# Fitting a minibinder to an archaeal DUF86 protein

The target was a DUF86 domain-containing protein from Archaea, and the sequence used may represent only one domain of it. Its binding site was largely helical, with aromatic and small hydrophobic side chains bordered by charged residues and a few loops.

Target sequence: MRFNMKRKDQYSRKLEFIIDKISILPDNIEENIFYIDALFYRLQVSINVAMDVIAMLCKDLGITVRDDYSNIDDLESLNIFQKDLLKHLRRLNGLRNVLVHRYNKIEEERIIQEKKNFVDNLKKFVKDVEKVINERLQLSK

Starting minibinder, 80 residues long: NYNEEDADLDFELDREADDVLKFLAGSDKSGEEKTEIVEAFLKSVDDNVDSKAIRKAVAGGALYQFNLLLREQAQREKAQ

Folding the sequences together gives this model.
């Protein structure tokens, strides 16, 4: 068994988890308060795992792991991701901060209105990370 | 303070919680029986996981999803 396959499996399992959490979301969220809660939880856990993947990328690229925003900034400076992805990651991390504390009804409604954008940004993140892992990383750790 | 081993453990426990909850969502067990299963899972985490932060995170996530499952089940039963 190759040493690089273990690390690649660690990435793949986390990226697959993100896709699984955002792929099963109800279409009629605004009709059921429990679906709103499910959406918010699924976004929260998906973004948490995305930030873990970002930390793993920093470590594997030789960058000191710091807080989530700093890790995103450091990856941006390497110019190995598409320009808009890192902007979207900062927005997603900001959403997570809102989701972990109490939010008012106006914030709730805005999150629901932007659901498709958040989901699309997480899907793009998974796709772009898979490309970087396959093309640029030595996964021997 | 990031610790990769803790992040991986938290992730694997979240996956296990998700598997338990998917099983319960497809089951015709009573809410009481489902509660016992979730409590047994959380007790296993509490007994076998040293990190208090990870235990709290897994318990919070699993209880949150389980409460949603119970509320949805009760809503369906009321509509019948």

All structures and binding effects described here came from a structure prediction model, not from laboratory measurements.

The binder began with two helices against the site. Helix 1 laid F11 on target R13, K14, F17 and V49, while its acidic E4, D8, E12 and D18 formed salt bridges. Helix 3 lay along target F34, D37, A38 and Y41. Each step below applied one or more swaps to the current lead, meaning the best design up to that point, and was compared with it. Residues belong to the binder unless identified as the target's.

## Helix 3 along the target's aromatic residues

Step 1 made the swap Y64->A, and predicted affinity rose sharply. The tyrosine had rested against target D37 and Y41 and hydrogen-bonded to the backbone of that aspartate, whereas alanine only grazed them. Farther along helix 3, however, N67 now met target F34 and R71 reached target N32. The bulky ring may have kept the helix from settling, a reminder that a residue can make contacts and still be a liability. This variant became the current lead.

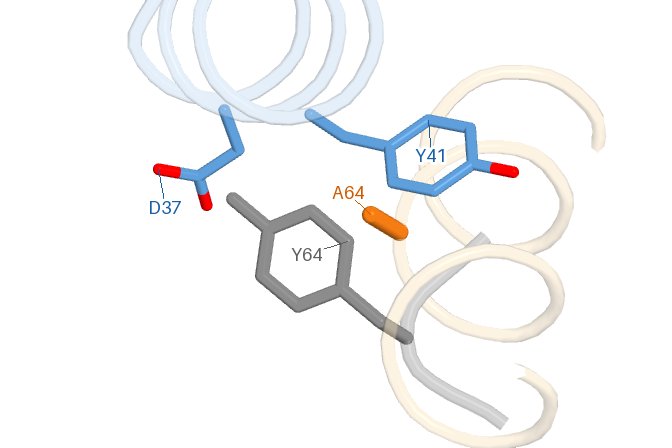
Y64->A beside target D37 and Y41, with the old side chain in gray, the new one in orange and target residues in blue. Each close-up shows one of several predicted models, with close polar atoms joined by dashes; the description keeps to bonds found in a majority of the models.

In step 2, R71->F on helix 3 brought a large predicted gain. Arginine had touched target N32 and F34, with a hydrogen bond to the asparagine. Phenylalanine gave up that bond but kept both neighbours. A flat, nonpolar ring probably suited target F34 better than a flexible, charged chain that is costly to remove from water. The swap was kept.

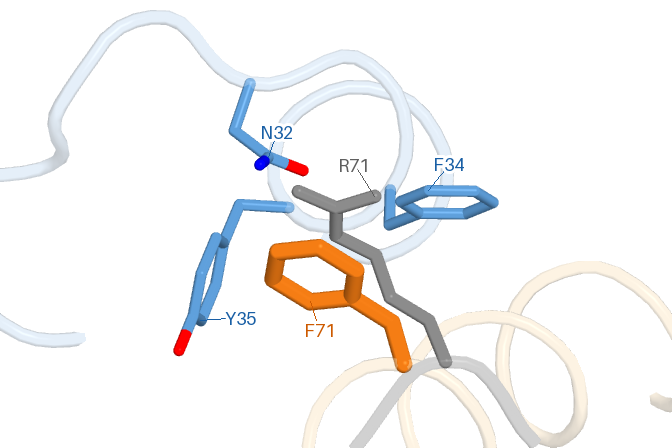
R71->F with target N32, F34 and Y35.

## The middle of the site, shared by helices 1 and 3

Step 3 tried F11->Y on helix 1, and the variant was predicted to bind much worse. Phenylalanine had nestled against target R13, K14 and F17, while tyrosine lost the arginine. Elsewhere, D14 moved from target F17 to target V45, and Q65 exchanged its hydrogen bond to target K21 for one to the backbone of target A38. The added hydroxyl showed no bonding partner and may have been hard to accommodate in a snug, nonpolar space. F11 stayed.

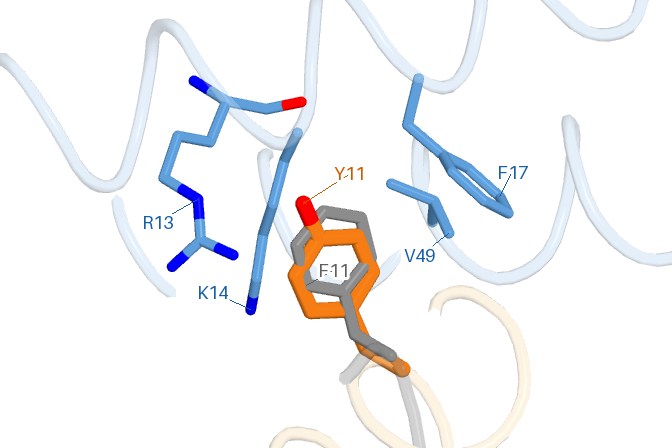
F11->Y among target R13, K14, F17 and V49.

Step 4 combined F11->L/Q65->V/F71->Y, for a large predicted loss. The variant could not be placed reliably on the target, so its contacts were unknown. In the current lead, F11 and F71 had both met target aromatic rings, and Q65 on helix 3 had hydrogen-bonded to target K21 and R42. Leucine lacks a ring and a valine side chain cannot make such bonds, but the blame could not be divided. All three swaps were dropped.

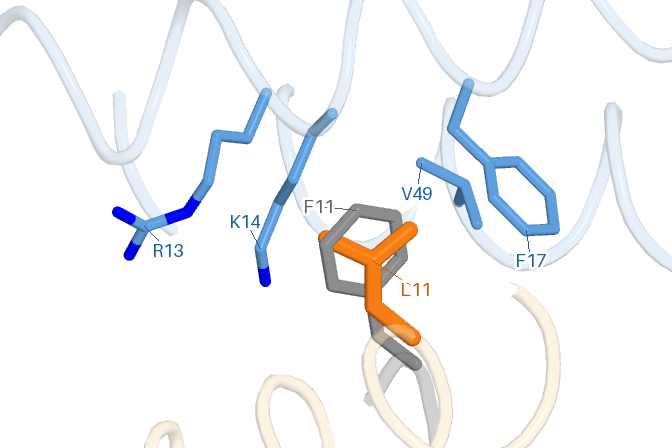
The F11->L swap, shown with target R13, K14, F17 and V49.

With G61->Y in step 5, the design was expected to be a stronger binder. Glycine on helix 3 had scarcely reached target Y41. Tyrosine lay against target K21, Y41 and V45 and hydrogen-bonded to the lysine. Nearby, A64 settled onto target Y41, and Q65 left target K21 and Y41 for target A38. The ring appeared to fill space that glycine had left empty, and it was carried forward.

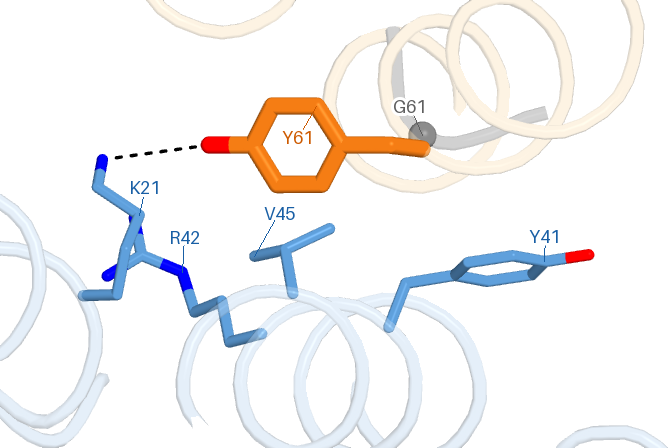
G61->Y near target K21, Y41, R42 and V45.

Step 6 introduced Y2->I/D10->R/D14->W, and predicted affinity rose. On helix 1, D10 had lacked a steady partner, but R10 leaned on target N48 and formed a salt bridge with target D52. D14 had touched only target F17, whereas W14 spread across target F17, V45, N48 and V49. A7 also met target D52, and D8 no longer sat close to that like charge.

In the N-terminal loop, isoleucine gave up the tyrosine's hydrogen bond to target D52 and its contact with target A55 and V65. Better charge pairing and a broad ring over a hydrophobic patch plausibly drove the gain, although no swap was tested alone. All three entered the current lead.

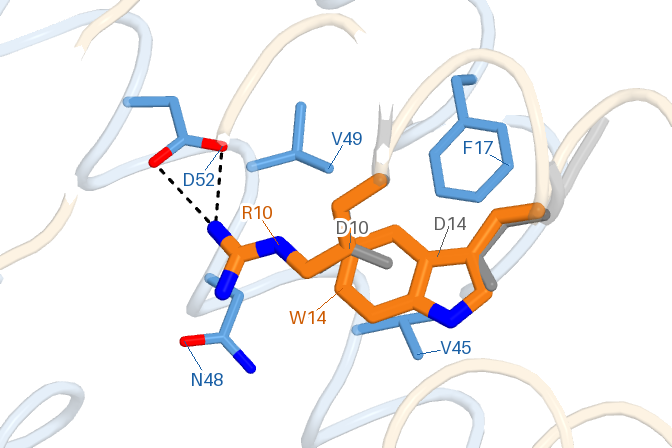
D14->W and D10->R facing target F17, V45, N48, V49 and D52.

## Helix 3 and its surroundings

Step 7, E72->I, left predicted affinity about where it was. Glutamate had only brushed target P26 and I29, and isoleucine did no more at target Y35, although F71 gained contact with that tyrosine. This helix 3 position seemed too peripheral for a hydrophobic side chain to matter, and E72 was retained.

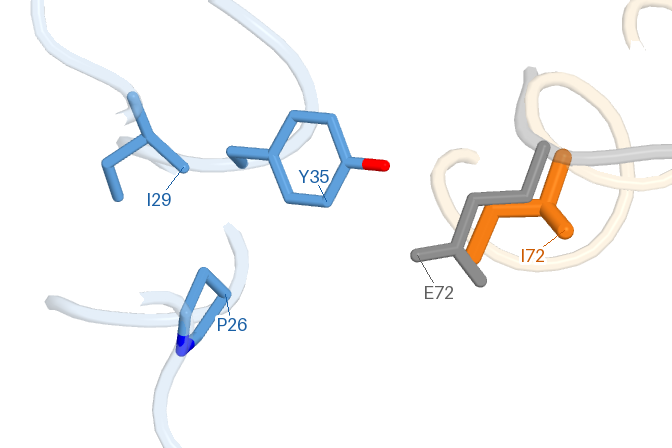
E72->I with target P26, I29 and Y35.

After R15->L/Y61->Q/L68->D in step 8, predicted affinity fell steeply. On helix 1, L15 kept the arginine's contact with target F17 and removed a positive charge near target R13, which looked harmless. Q61 still touched target Y41 and V45 but lost target K21. On helix 3, L68 had covered target F34, Y35 and A38, while aspartate kept only the alanine and added a hydrogen bond to target N32. Losing the ring at 61 and putting a charge on a nonpolar patch at 68 were both plausible causes. The set was discarded.

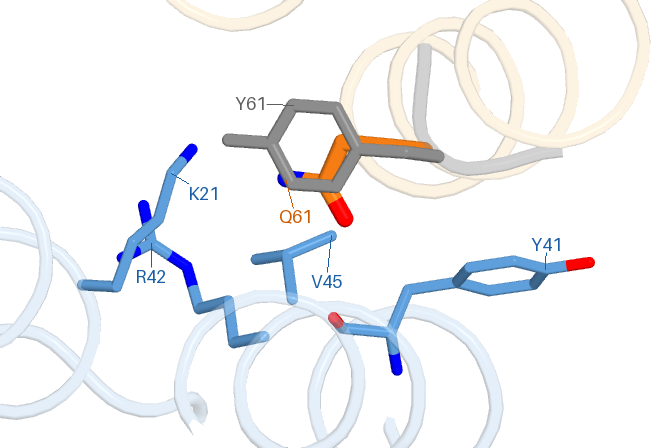
The Y61->Q swap beside target K21, Y41, R42 and V45.

Step 9 tested L68->W, with no appreciable predicted change. Like leucine, tryptophan touched target Y35 and A38, but it traded target F34 for target L25 and P26. The new contacts may simply have offset the lost one. The current lead kept L68.

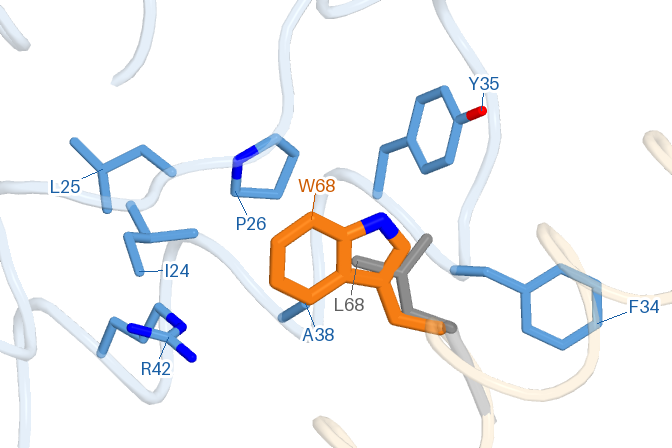
L68->W amid target L25, P26, F34, Y35 and A38.

## The N-terminus and the edges of the interface

The E4->P variant of step 10 was predicted to bind about as well as the current lead. Glutamate, early in helix 1, had formed salt bridges with target R7 and K59. Proline had no lasting partner, and A7 slipped away from target D52. Salt bridges at an edge compete with water and often contribute little, which may explain the tolerance. The swap was not adopted.

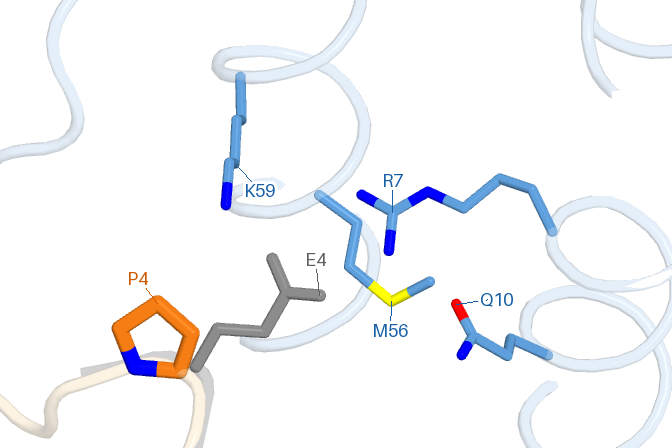
E4->P near target R7, Q10, M56 and K59.

Step 11 applied I2->Y/A62->L/F71->Y, and predicted affinity held steady. Y2 lay against target D52, A55 and V65, where isoleucine had hardly made contact. Position 62 on helix 3 stayed clear of the target with either side chain. Y71 kept target N32 and F34 but lost target I29, which F71 reached in the current lead. A7 and R10 also lost their respective contacts with target D52 and N48. Small effects may have cancelled, and none of the swaps was kept.

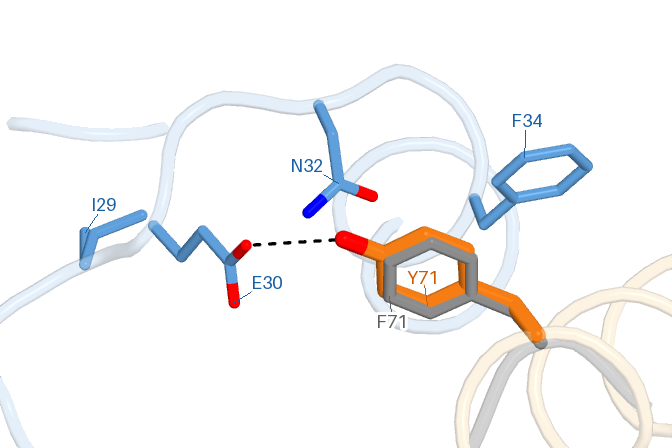
The F71->Y swap with target I29, E30, N32 and F34.

N1->H, in step 12, produced neither a predicted gain nor a loss. Both side chains rested on target D67 from the tip of the binder's loop, so histidine seemed to add little. A distant hydrogen bond appeared between E72 and target Y35 without evident benefit. N1 remained.

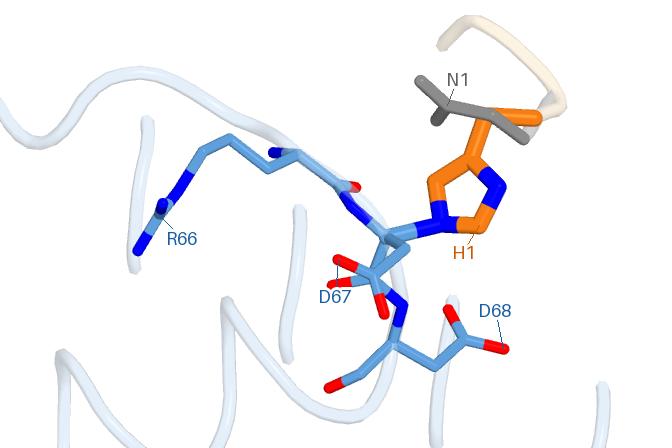
N1->H alongside target R66, D67 and D68.

Step 13 made I2->S/A7->L/R10->E, giving what was expected to be a much weaker binder. Serine lost the isoleucine's faint contact with target D52. A7 had sat against that aspartate, while the larger leucine only skimmed it and target K14. E10 gave up the arginine's contact with target N48 and replaced the salt bridge to target D52 with two negative charges side by side. Repulsion was the most obvious explanation, though the other swaps may have contributed. The current lead stood.

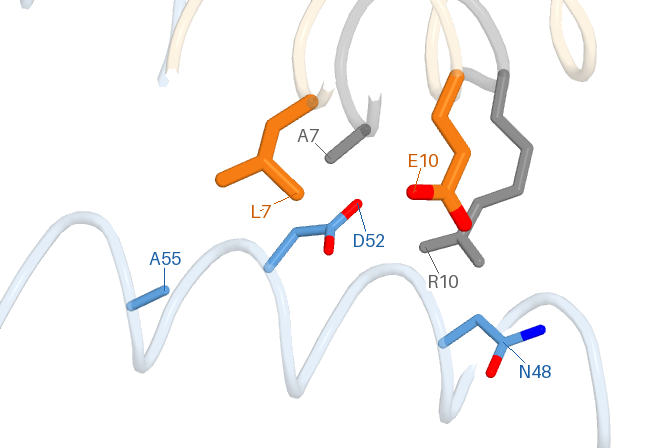
R10->E and A7->L opposite target N48, D52 and A55.

In step 14, E72->H made little difference to predicted binding. Glutamate's marginal contacts with target P26 and I29 disappeared, and histidine found no steady replacement. As with isoleucine, the result suggested that position 72 contributed little, and the swap was set aside.

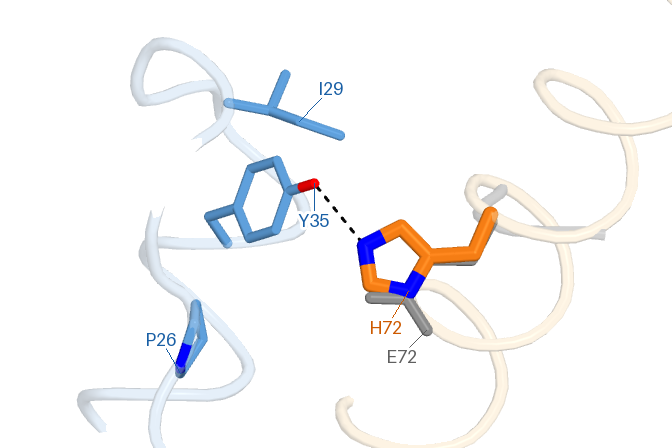
E72->H near target P26, I29 and Y35.

Step 15 shortened a side chain with E4->D, and predicted affinity was essentially unchanged. Aspartate kept the salt bridge to target K59 but not the one to target R7, and A7 lost contact with target D52. Together with the proline variant, this implied that those bridges were dispensable. E4 stayed in place.

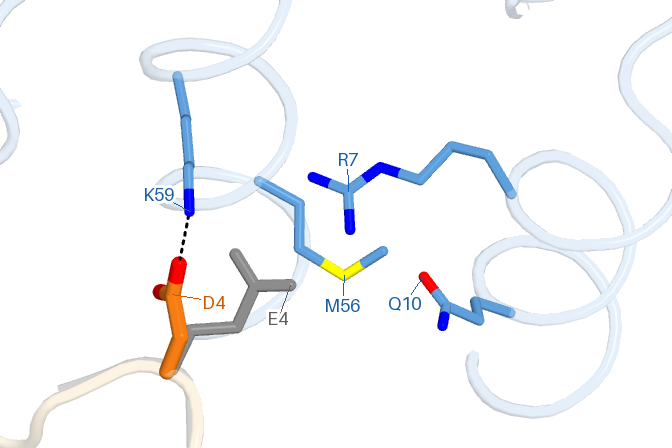
E4->D with target R7, Q10, M56 and K59.

## Around target F17 and F34

Step 16 joined F11->P/R15->H/Y61->R, and the design was predicted to bind far worse. No trustworthy bound arrangement emerged, so only the old contacts could guide an explanation. F11 and R15 had both lain on target F17, and Y61 on target K21, Y41 and V45. Proline removed a ring and could have distorted helix 1, while arginine at 61 might have been repelled by target K21. These possibilities could not be separated, and the swaps were rejected.

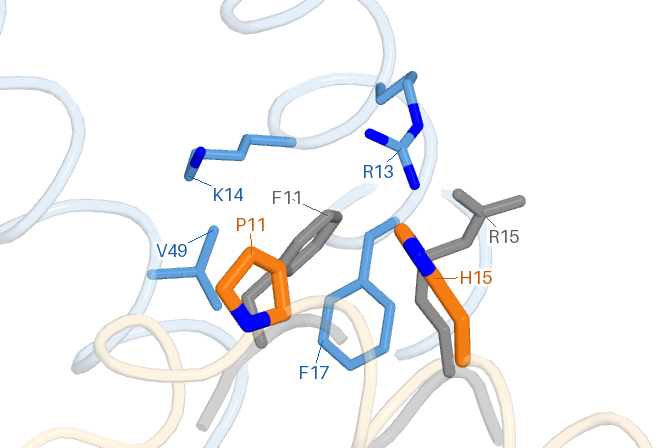
F11->P and R15->H, with the variant laid onto the earlier design's pose beside target R13, K14, F17 and V49.

Step 17 took F71->Y alone, and the result was expected to be a comparable binder. Tyrosine kept target N32 and F34, exchanged target I29 for target Y35, and hydrogen-bonded to the asparagine. E72 also bonded to target Y35. The hydroxyl thus had a partner here, unlike at position 11, and its tolerance suggested that the loss in step 4 owed more to the other swaps. F71 was retained.

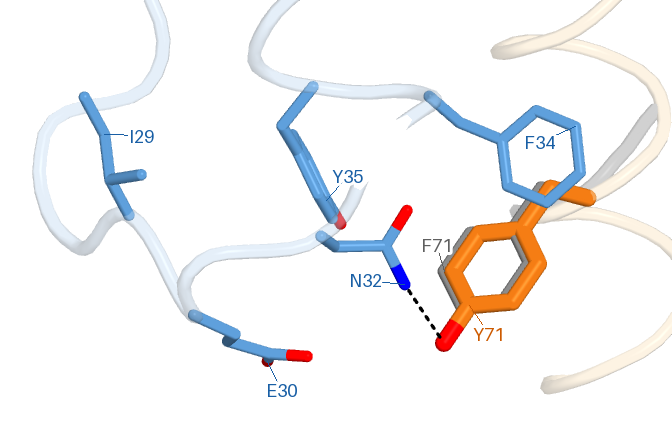
F71->Y among target I29, N32, F34 and Y35.

With F71->W in step 18, predicted affinity stayed level. Tryptophan still lay against target N32 and F34 but no longer touched target I29. Any of the three aromatic side chains apparently served here, with no reward for extra size. The current lead was unchanged.

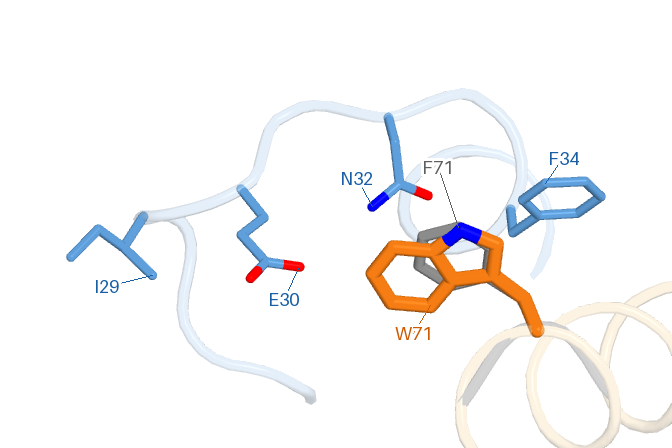
F71->W beside target I29, E30, N32 and F34.

## The interface as a whole

The best design overall was the one from step 6. It differed from the start by Y2->I/D10->R/D14->W/G61->Y/Y64->A/R71->F, had a confidently modelled interface, and was predicted to bind far better.

Final sequence: NINEEDADLRFELWREADDVLKFLAGSDKSGEEKTEIVEAFLKSVDDNVDSKAIRKAVAGYALAQFNLLLFEQAQREKAQ

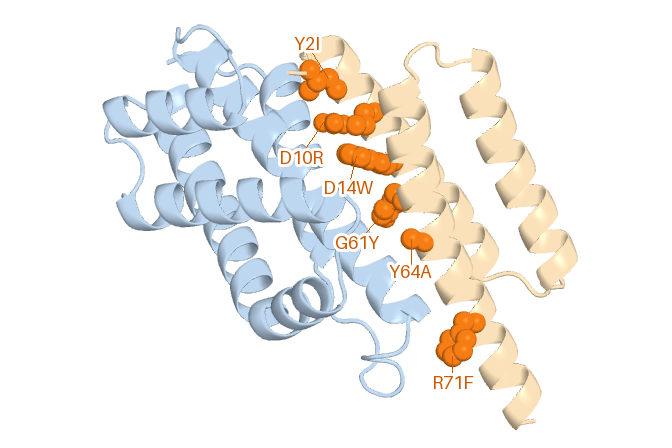
The final complex, with the target in pale blue, the binder in pale orange and side chains that differ from the start as orange spheres.

On helix 1, the predictions favored phenylalanine at 11, against target F17 and its neighbours. They also favored a combination that put tryptophan at 14 over target F17, V45 and V49 and arginine at 10 opposite target D52. On helix 3, they favored tyrosine at 61 against target K21, Y41 and V45, a small alanine at 64, a hydrophobic leucine or tryptophan at 68, and an aromatic ring at 71 beside target F34. Positions 1, 4 and 72 were indifferent to the swaps tried, and 2 and 62 looked permissive, though they were only changed in combinations.

The predictions argued against tyrosine at either 11 or 64. With less certainty, because the swaps came in groups, they also argued against removing the ring at 11 or 61, placing proline in the middle of helix 1, and putting an acidic residue at 10 or 68.